This site on the bacterial ribonuclease VapC is largely helical and mixes greasy side chains with charged ones. A nanobody has to cover it without stripping water from polar groups that it cannot then pair. The binding effects described here, like the structures behind them, are computed rather than measured.

Target sequence: MSFVLDASVVVAWLLDDEDDPVARAVLERLASEAALVPQAWHVEVRSALLGAERRGRLQPAQADDCLGRARELPVQTDSSPDLDRAFALARARRLSVYDALYLELALRTGTPLATLDRALTGAARAESVGLVRGSTSPDSA

Starting nanobody: EVQLVESGGGLVQAGESLRLSCAASGSISYALFVGWYRQPPGKQREGVAAIYFTGSEIYAESVKGRFAISKANAKNTVYLQMNSLRPEDTAVYYCKVKRARTEYWGQGTQVTVSS

Predicted structure:
């Protein structure tokens, strides 16, 4: 368990071709290690894909393909969030409770957070949670 | 369950080209990562090139501009085009496919580049 993965990173991959250094670094790490996600991550990814389909950005077969790709990501789902702490974090940092679940998980596990969301980035810094940084090197065996 | 079979290796002279193929027995469309690794004589295995499911391609610095990775999802095949080969490229080349919790390796194909 080496980092908490925000759905925003995955949605950017699936819906856009992103050459973002953070997103590339996450892909490189996923080649050799699993990410940690809150249960809401699975809902958020599906909600984003269905929303893109309803807006006509994806055809139904394309949305199915994107979901298949998301299901192949090496994630481990946290099953024991501290919801009272997440609520307090959301209030203190002006986050949605859904975003605060990522921050709560990172704090409880002592792991860095990977996100493209500016509000969550700012909240992570305020809580002294490490952020995943960019990389350009291929994964080694 | 995916089986990988590499082909296209052999003996060539420096400056020549080879194209390696890796045939997969199952779909590679959803794989997180497909790539090529090599093990030079007496050295550890090292990464050569990879394609992530996003389409992003990453290359080792030593092969940038000379090697090109590609895949054909409909054929479940990964390719490595190797141009301007050097004696230092001599190695056993392996194909790798990474799925969520499993990774698959081929048996390898020998590439030998004579000076």

Numbering runs sequentially along each chain, without an antibody scheme. The starting design has no reliably predicted pose.

The first mutant changes K to H at position 96, in CDR3, and computed binding goes down. Histidine is shorter than lysine and mostly uncharged, but neither version settles into a dependable pose, so contacts cannot explain the drop. K96 stays.

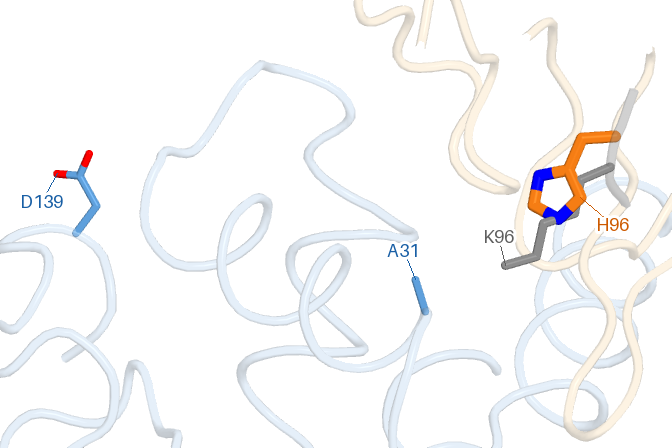
K to H at position 96 near target A31 and D139, with the old side chain gray, the new one orange and target residues blue. Each close-up shows one of several predicted models, with close polar atoms joined by dashes; the text counts only contacts that most of the models share.

With Y to F at position 52, in CDR2, the modelled interface improves. A credible pose emerges, with F52 resting against target L27, E28 and A31. Removing the hydroxyl probably makes the ring cheaper to bury on this partly nonpolar helix. This becomes the best design so far.

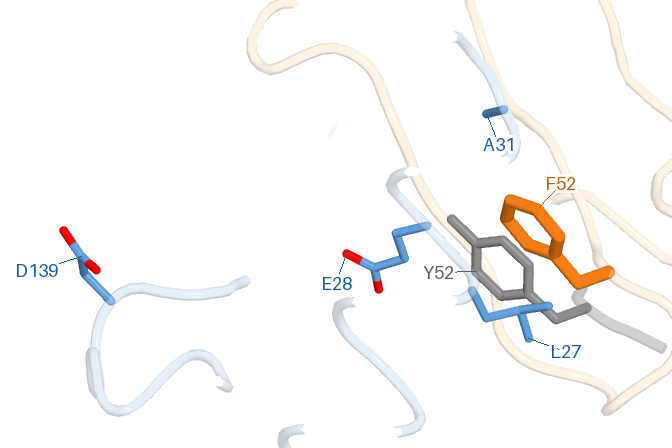
Y to F at position 52, with target L27, E28, A31 and D139.

Changing Y to S at position 30, in CDR1, leaves computed binding about level. Tyrosine hydrogen-bonds to target D65 and lies against D65, G68 and R69, whereas serine only grazes G68, R69 and E72. Binder F53 picks up target L14, which may offset the loss. Y30 stays, although its ring appears dispensable.

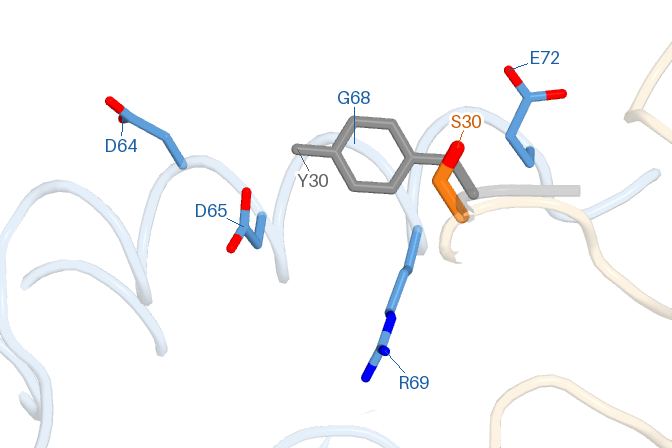
Y to S at position 30, with target D65, G68, R69 and E72.

The mutant with S to P at position 56 scores far below the best design so far. Serine merely brushes target R24, L27 and E28, yet with proline the pose becomes uncertain. Proline restricts the backbone and lacks an amide hydrogen, so it may distort CDR2.

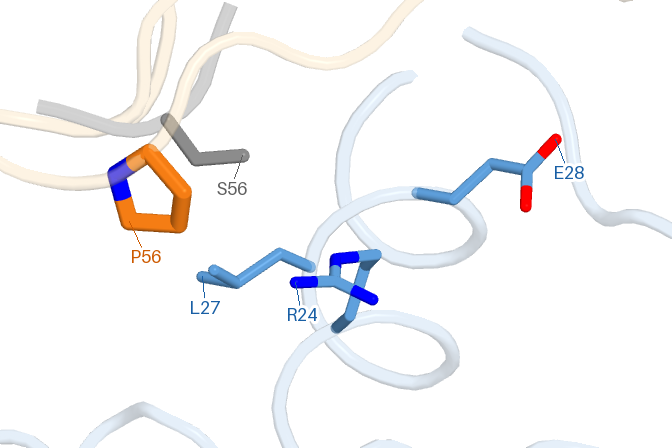
S to P at position 56, with target R24, L27 and E28.

F to H at position 52 sends computed binding sharply down. The fit against target L27, E28 and A31 gives way to no clear pose. Histidine and tyrosine both carry polar atoms on their rings, which suggests that this spot prefers pure hydrocarbon.

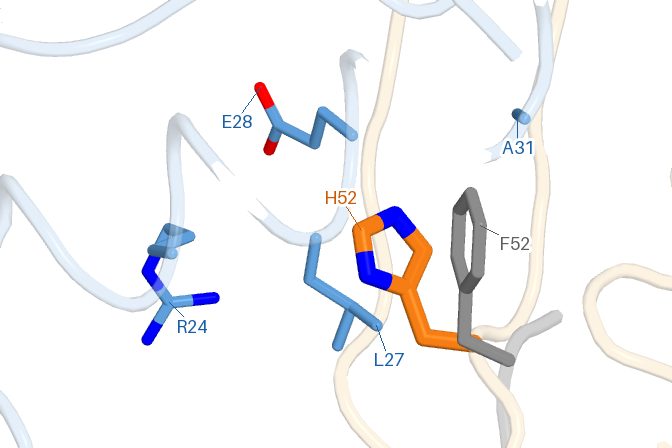
F to H at position 52, with target R24, L27, E28 and A31.

Combining Y to F at position 30 with F to W at position 53 makes the modelled interface deteriorate badly. Beforehand, Y30 hydrogen-bonds to target D65 and F53 nestles against W13, R69 and L73; afterwards, the nanobody cannot be placed reliably. Since position 30 tolerates serine, crowding by tryptophan is the likelier cause, but neither mutation is tested alone.

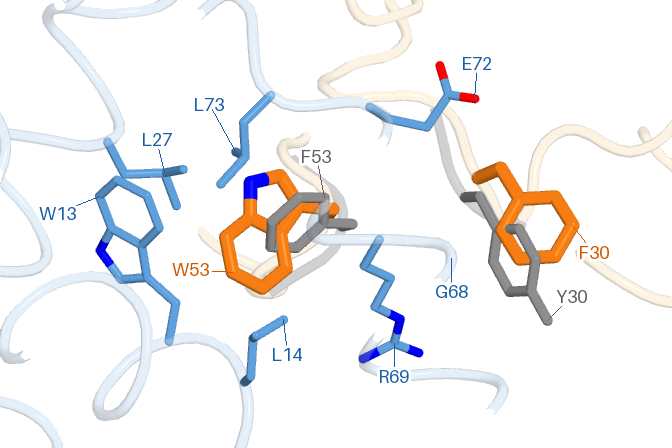
Y to F at position 30 and F to W at position 53, laid onto the earlier pose near target W13, G68, R69 and L73.

Computed binding also falls steeply for F to G at position 33 together with T to H at position 54. F33 had covered target A31, and T54 had met W13 and L27, but the mutant has no trustworthy pose. Glycine deletes a ring while histidine adds bulk, and either could be responsible.

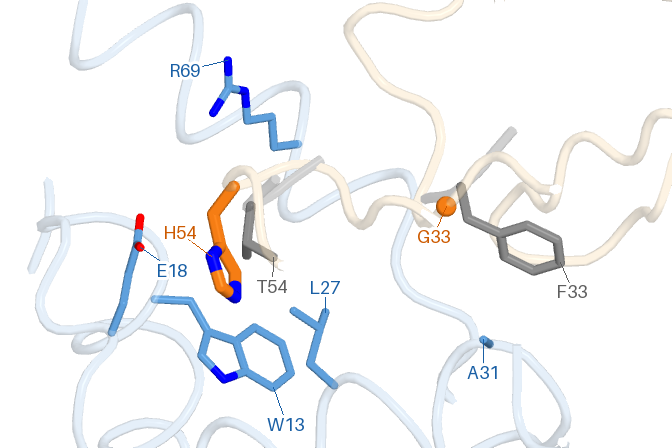
F to G at position 33 and T to H at position 54, with target W13, E18, L27 and A31.

On its own, F to I at position 53 scores far below the best design so far. No stable arrangement replaces the ring's contacts with target W13, R69 and L73. Isoleucine is hydrophobic too, so the shape of the side chain seems to matter.

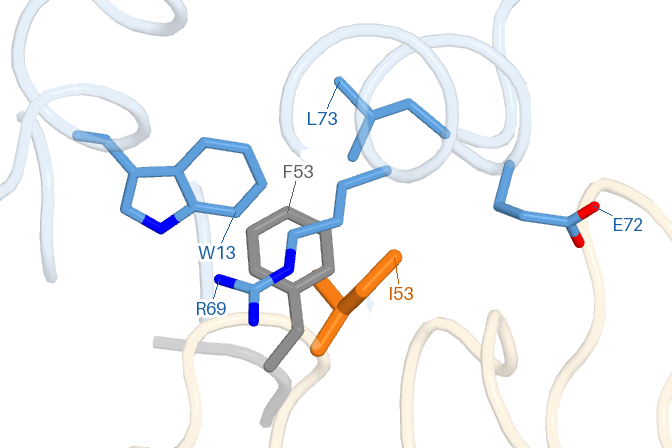
F to I at position 53, with target W13, R69 and L73.

For F to L at position 53, the modelled interface again deteriorates severely, and the pose is lost. Moving the branch farther from the backbone does not help. A flat aromatic face probably suits the target's tryptophan and arginine better than either aliphatic chain, so F53 stays.

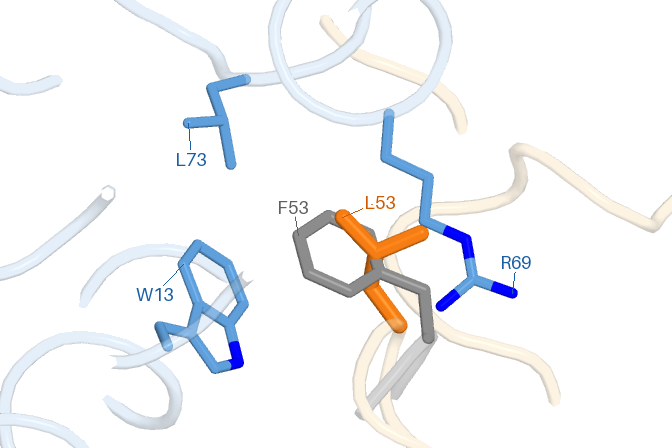
F to L at position 53, with target W13, R69 and L73.

Pairing I to T at position 58 with A to G at position 100 raises computed binding. T58 touches target E28 as isoleucine did. G100 gives up alanine's packing against target E72 but keeps the backbone hydrogen bonds to it. Meanwhile, binder K98 gains hydrogen bonds to the target backbone at L30 and E33, and meets P74. Glycine may let CDR3 settle differently, though the credit cannot be divided. Both mutations carry forward.

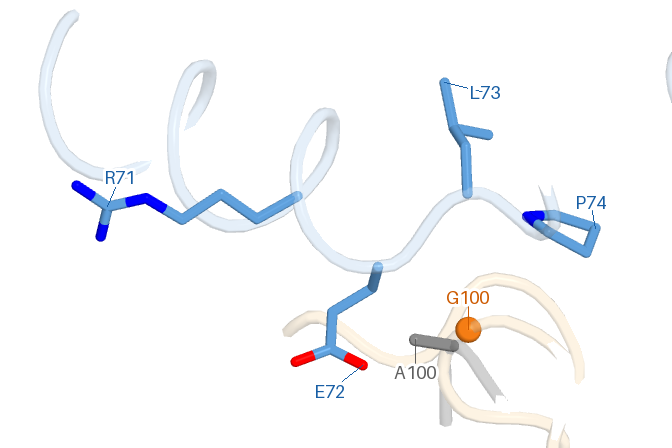
A to G at position 100, with target R71, E72, L73 and P74.

S to A at position 56 plus T to L at position 58 scores about even with the best design so far. Position 56 remains peripheral, skimming target R24 and L27 instead of E18 and R24, and leucine takes over the contact with E28. Neither side chain appears decisive, and S56 and T58 stay.

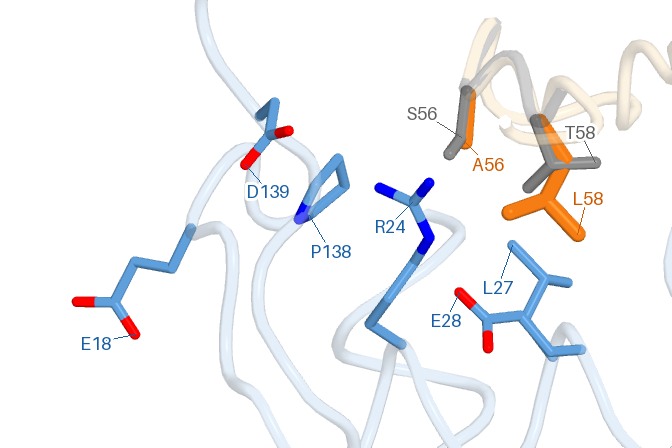
S to A at position 56 and T to L at position 58, with target E18, R24, L27 and E28.

With L to R at position 32 and Y to M at position 59, computed binding drops a long way, and no convincing pose remains. L32 had leaned on target L30 and P74, while Y59 had no consistent contact. A charge on that nonpolar patch is a plausible cause, although methionine could also disturb the nanobody itself.

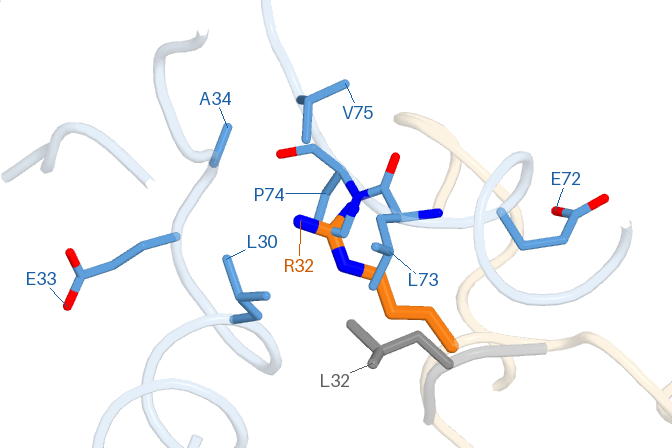
L to R at position 32, laid onto the earlier pose near target L30, L73 and P74.

The modelled interface improves with L to I at position 32 and R to L at position 101. I32 adds target L27 and L73 to leucine's contacts with L30 and P74. Position 101 keeps P74 and trades A34 for Q76. Binder Y30 gains target E72 but loses its hydrogen bond to D65, and T58 leaves E28. Broader hydrophobic burial may outweigh those losses. The pair enters the best design so far, with the individual contributions unresolved.

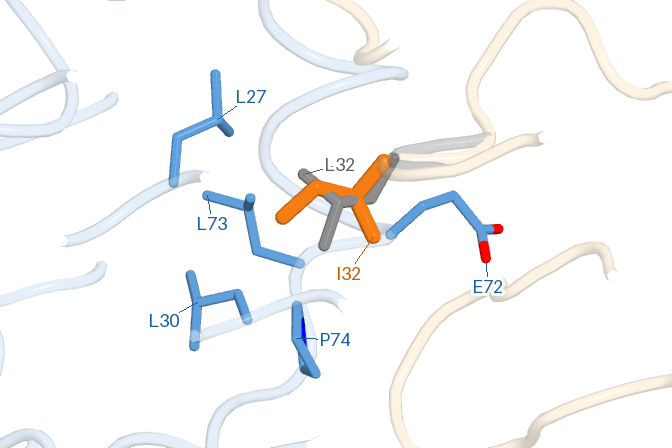
L to I at position 32, with target L27, L30, L73 and P74.

Computed binding goes up again for I to F at position 32. The ring meets the same target residues, L27, L30, L73 and P74, and perhaps fills the space among them more fully. Binder G100 gains a backbone hydrogen bond to target E72, while Y30 loses its packing with E72 and K98 with A31. F32 is kept.

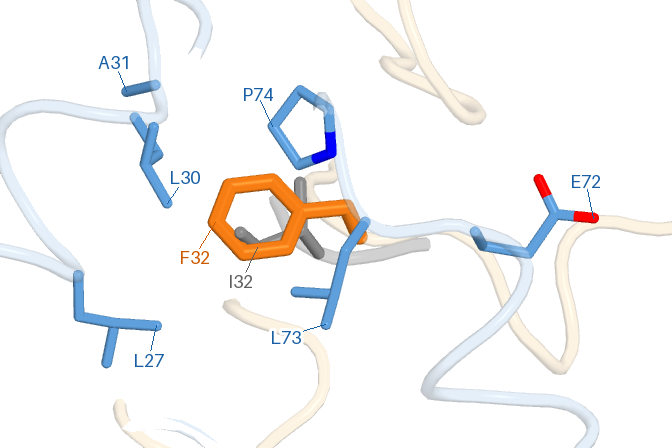
I to F at position 32, with target L27, L30, L73 and P74.

L to F at position 101 scores far below the best design so far. Phenylalanine retains leucine's contacts with target P74, V75 and Q76 and adds A34, but neighbouring G100 loses a backbone hydrogen bond to E72. The rigid ring may push CDR3 out of position, costing more than the added contact returns.

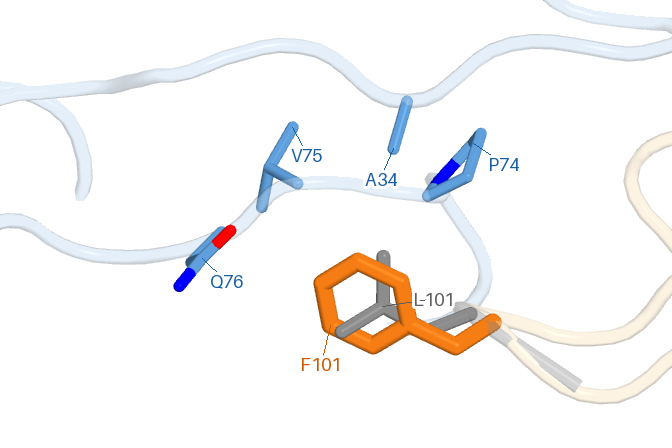
L to F at position 101, with target A34, P74, V75 and Q76.

T to L at position 54 makes the modelled interface deteriorate heavily. Threonine fits against target W13, E18 and L27 and hydrogen-bonds to E18, whereas leucine retains only W13. Binder F53 also loses target L14, and G100 a hydrogen bond to E72. A small hydroxyl-bearing residue seems to suit this spot, consistent with the earlier histidine-containing mutant.

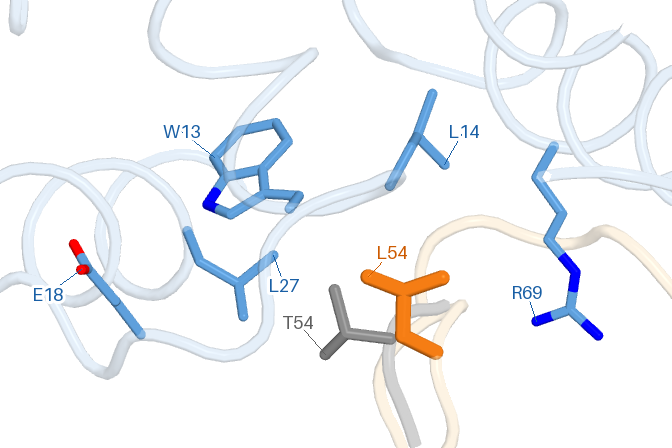
T to L at position 54, with target W13, L14, E18 and L27.

The best design overall carries F32, F52, T58, G100 and L101 as its mutations. It scores far above the start in computed binding and has a confidently predicted interface.

Final nanobody: EVQLVESGGGLVQAGESLRLSCAASGSISYAFFVGWYRQPPGKQREGVAAIFFTGSETYAESVKGRFAISKANAKNTVYLQMNSLRPEDTAVYYCKVKRGLTEYWGQGTQVTVSS

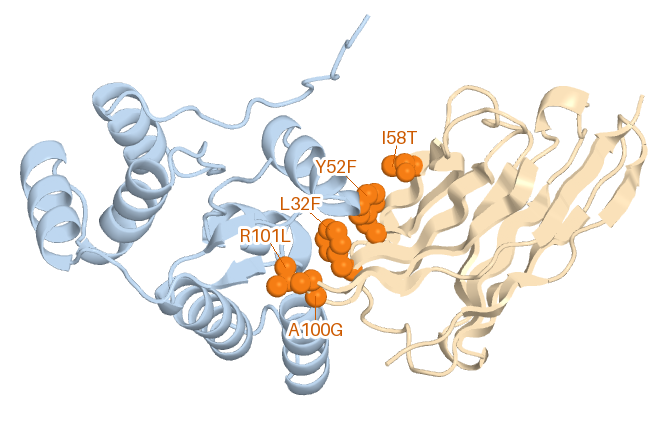
The final complex, with the target pale blue, the binder pale orange and the mutated side chains as orange spheres.

The predictions favor phenylalanines over this target's hydrophobic surface: binder F32 on target L27, L30, L73 and P74, F52 on L27, E28 and A31, and F53 among W13, L14, L27, R69 and L73. Binder F33 also covers target A31, and leucine suits position 101 along P74 to Q76.

Around that core, the models favor well-placed polar partners. Binder T54 pairs with target E18, while K96 reaches the backbone of A31 and K98 that of L30 and E33. Binder R99 forms a salt bridge with target E72, which the G100 backbone also engages. Positions 30 and 58 look more forgiving.

The predictions argue against polar rings at 52, aliphatic replacements at 53, leucine at 54, proline at 56, histidine at 96 and phenylalanine at 101. Arginine at 32, glycine at 33, tryptophan at 53 and histidine at 54 are suspect too, though each appears only alongside another mutation.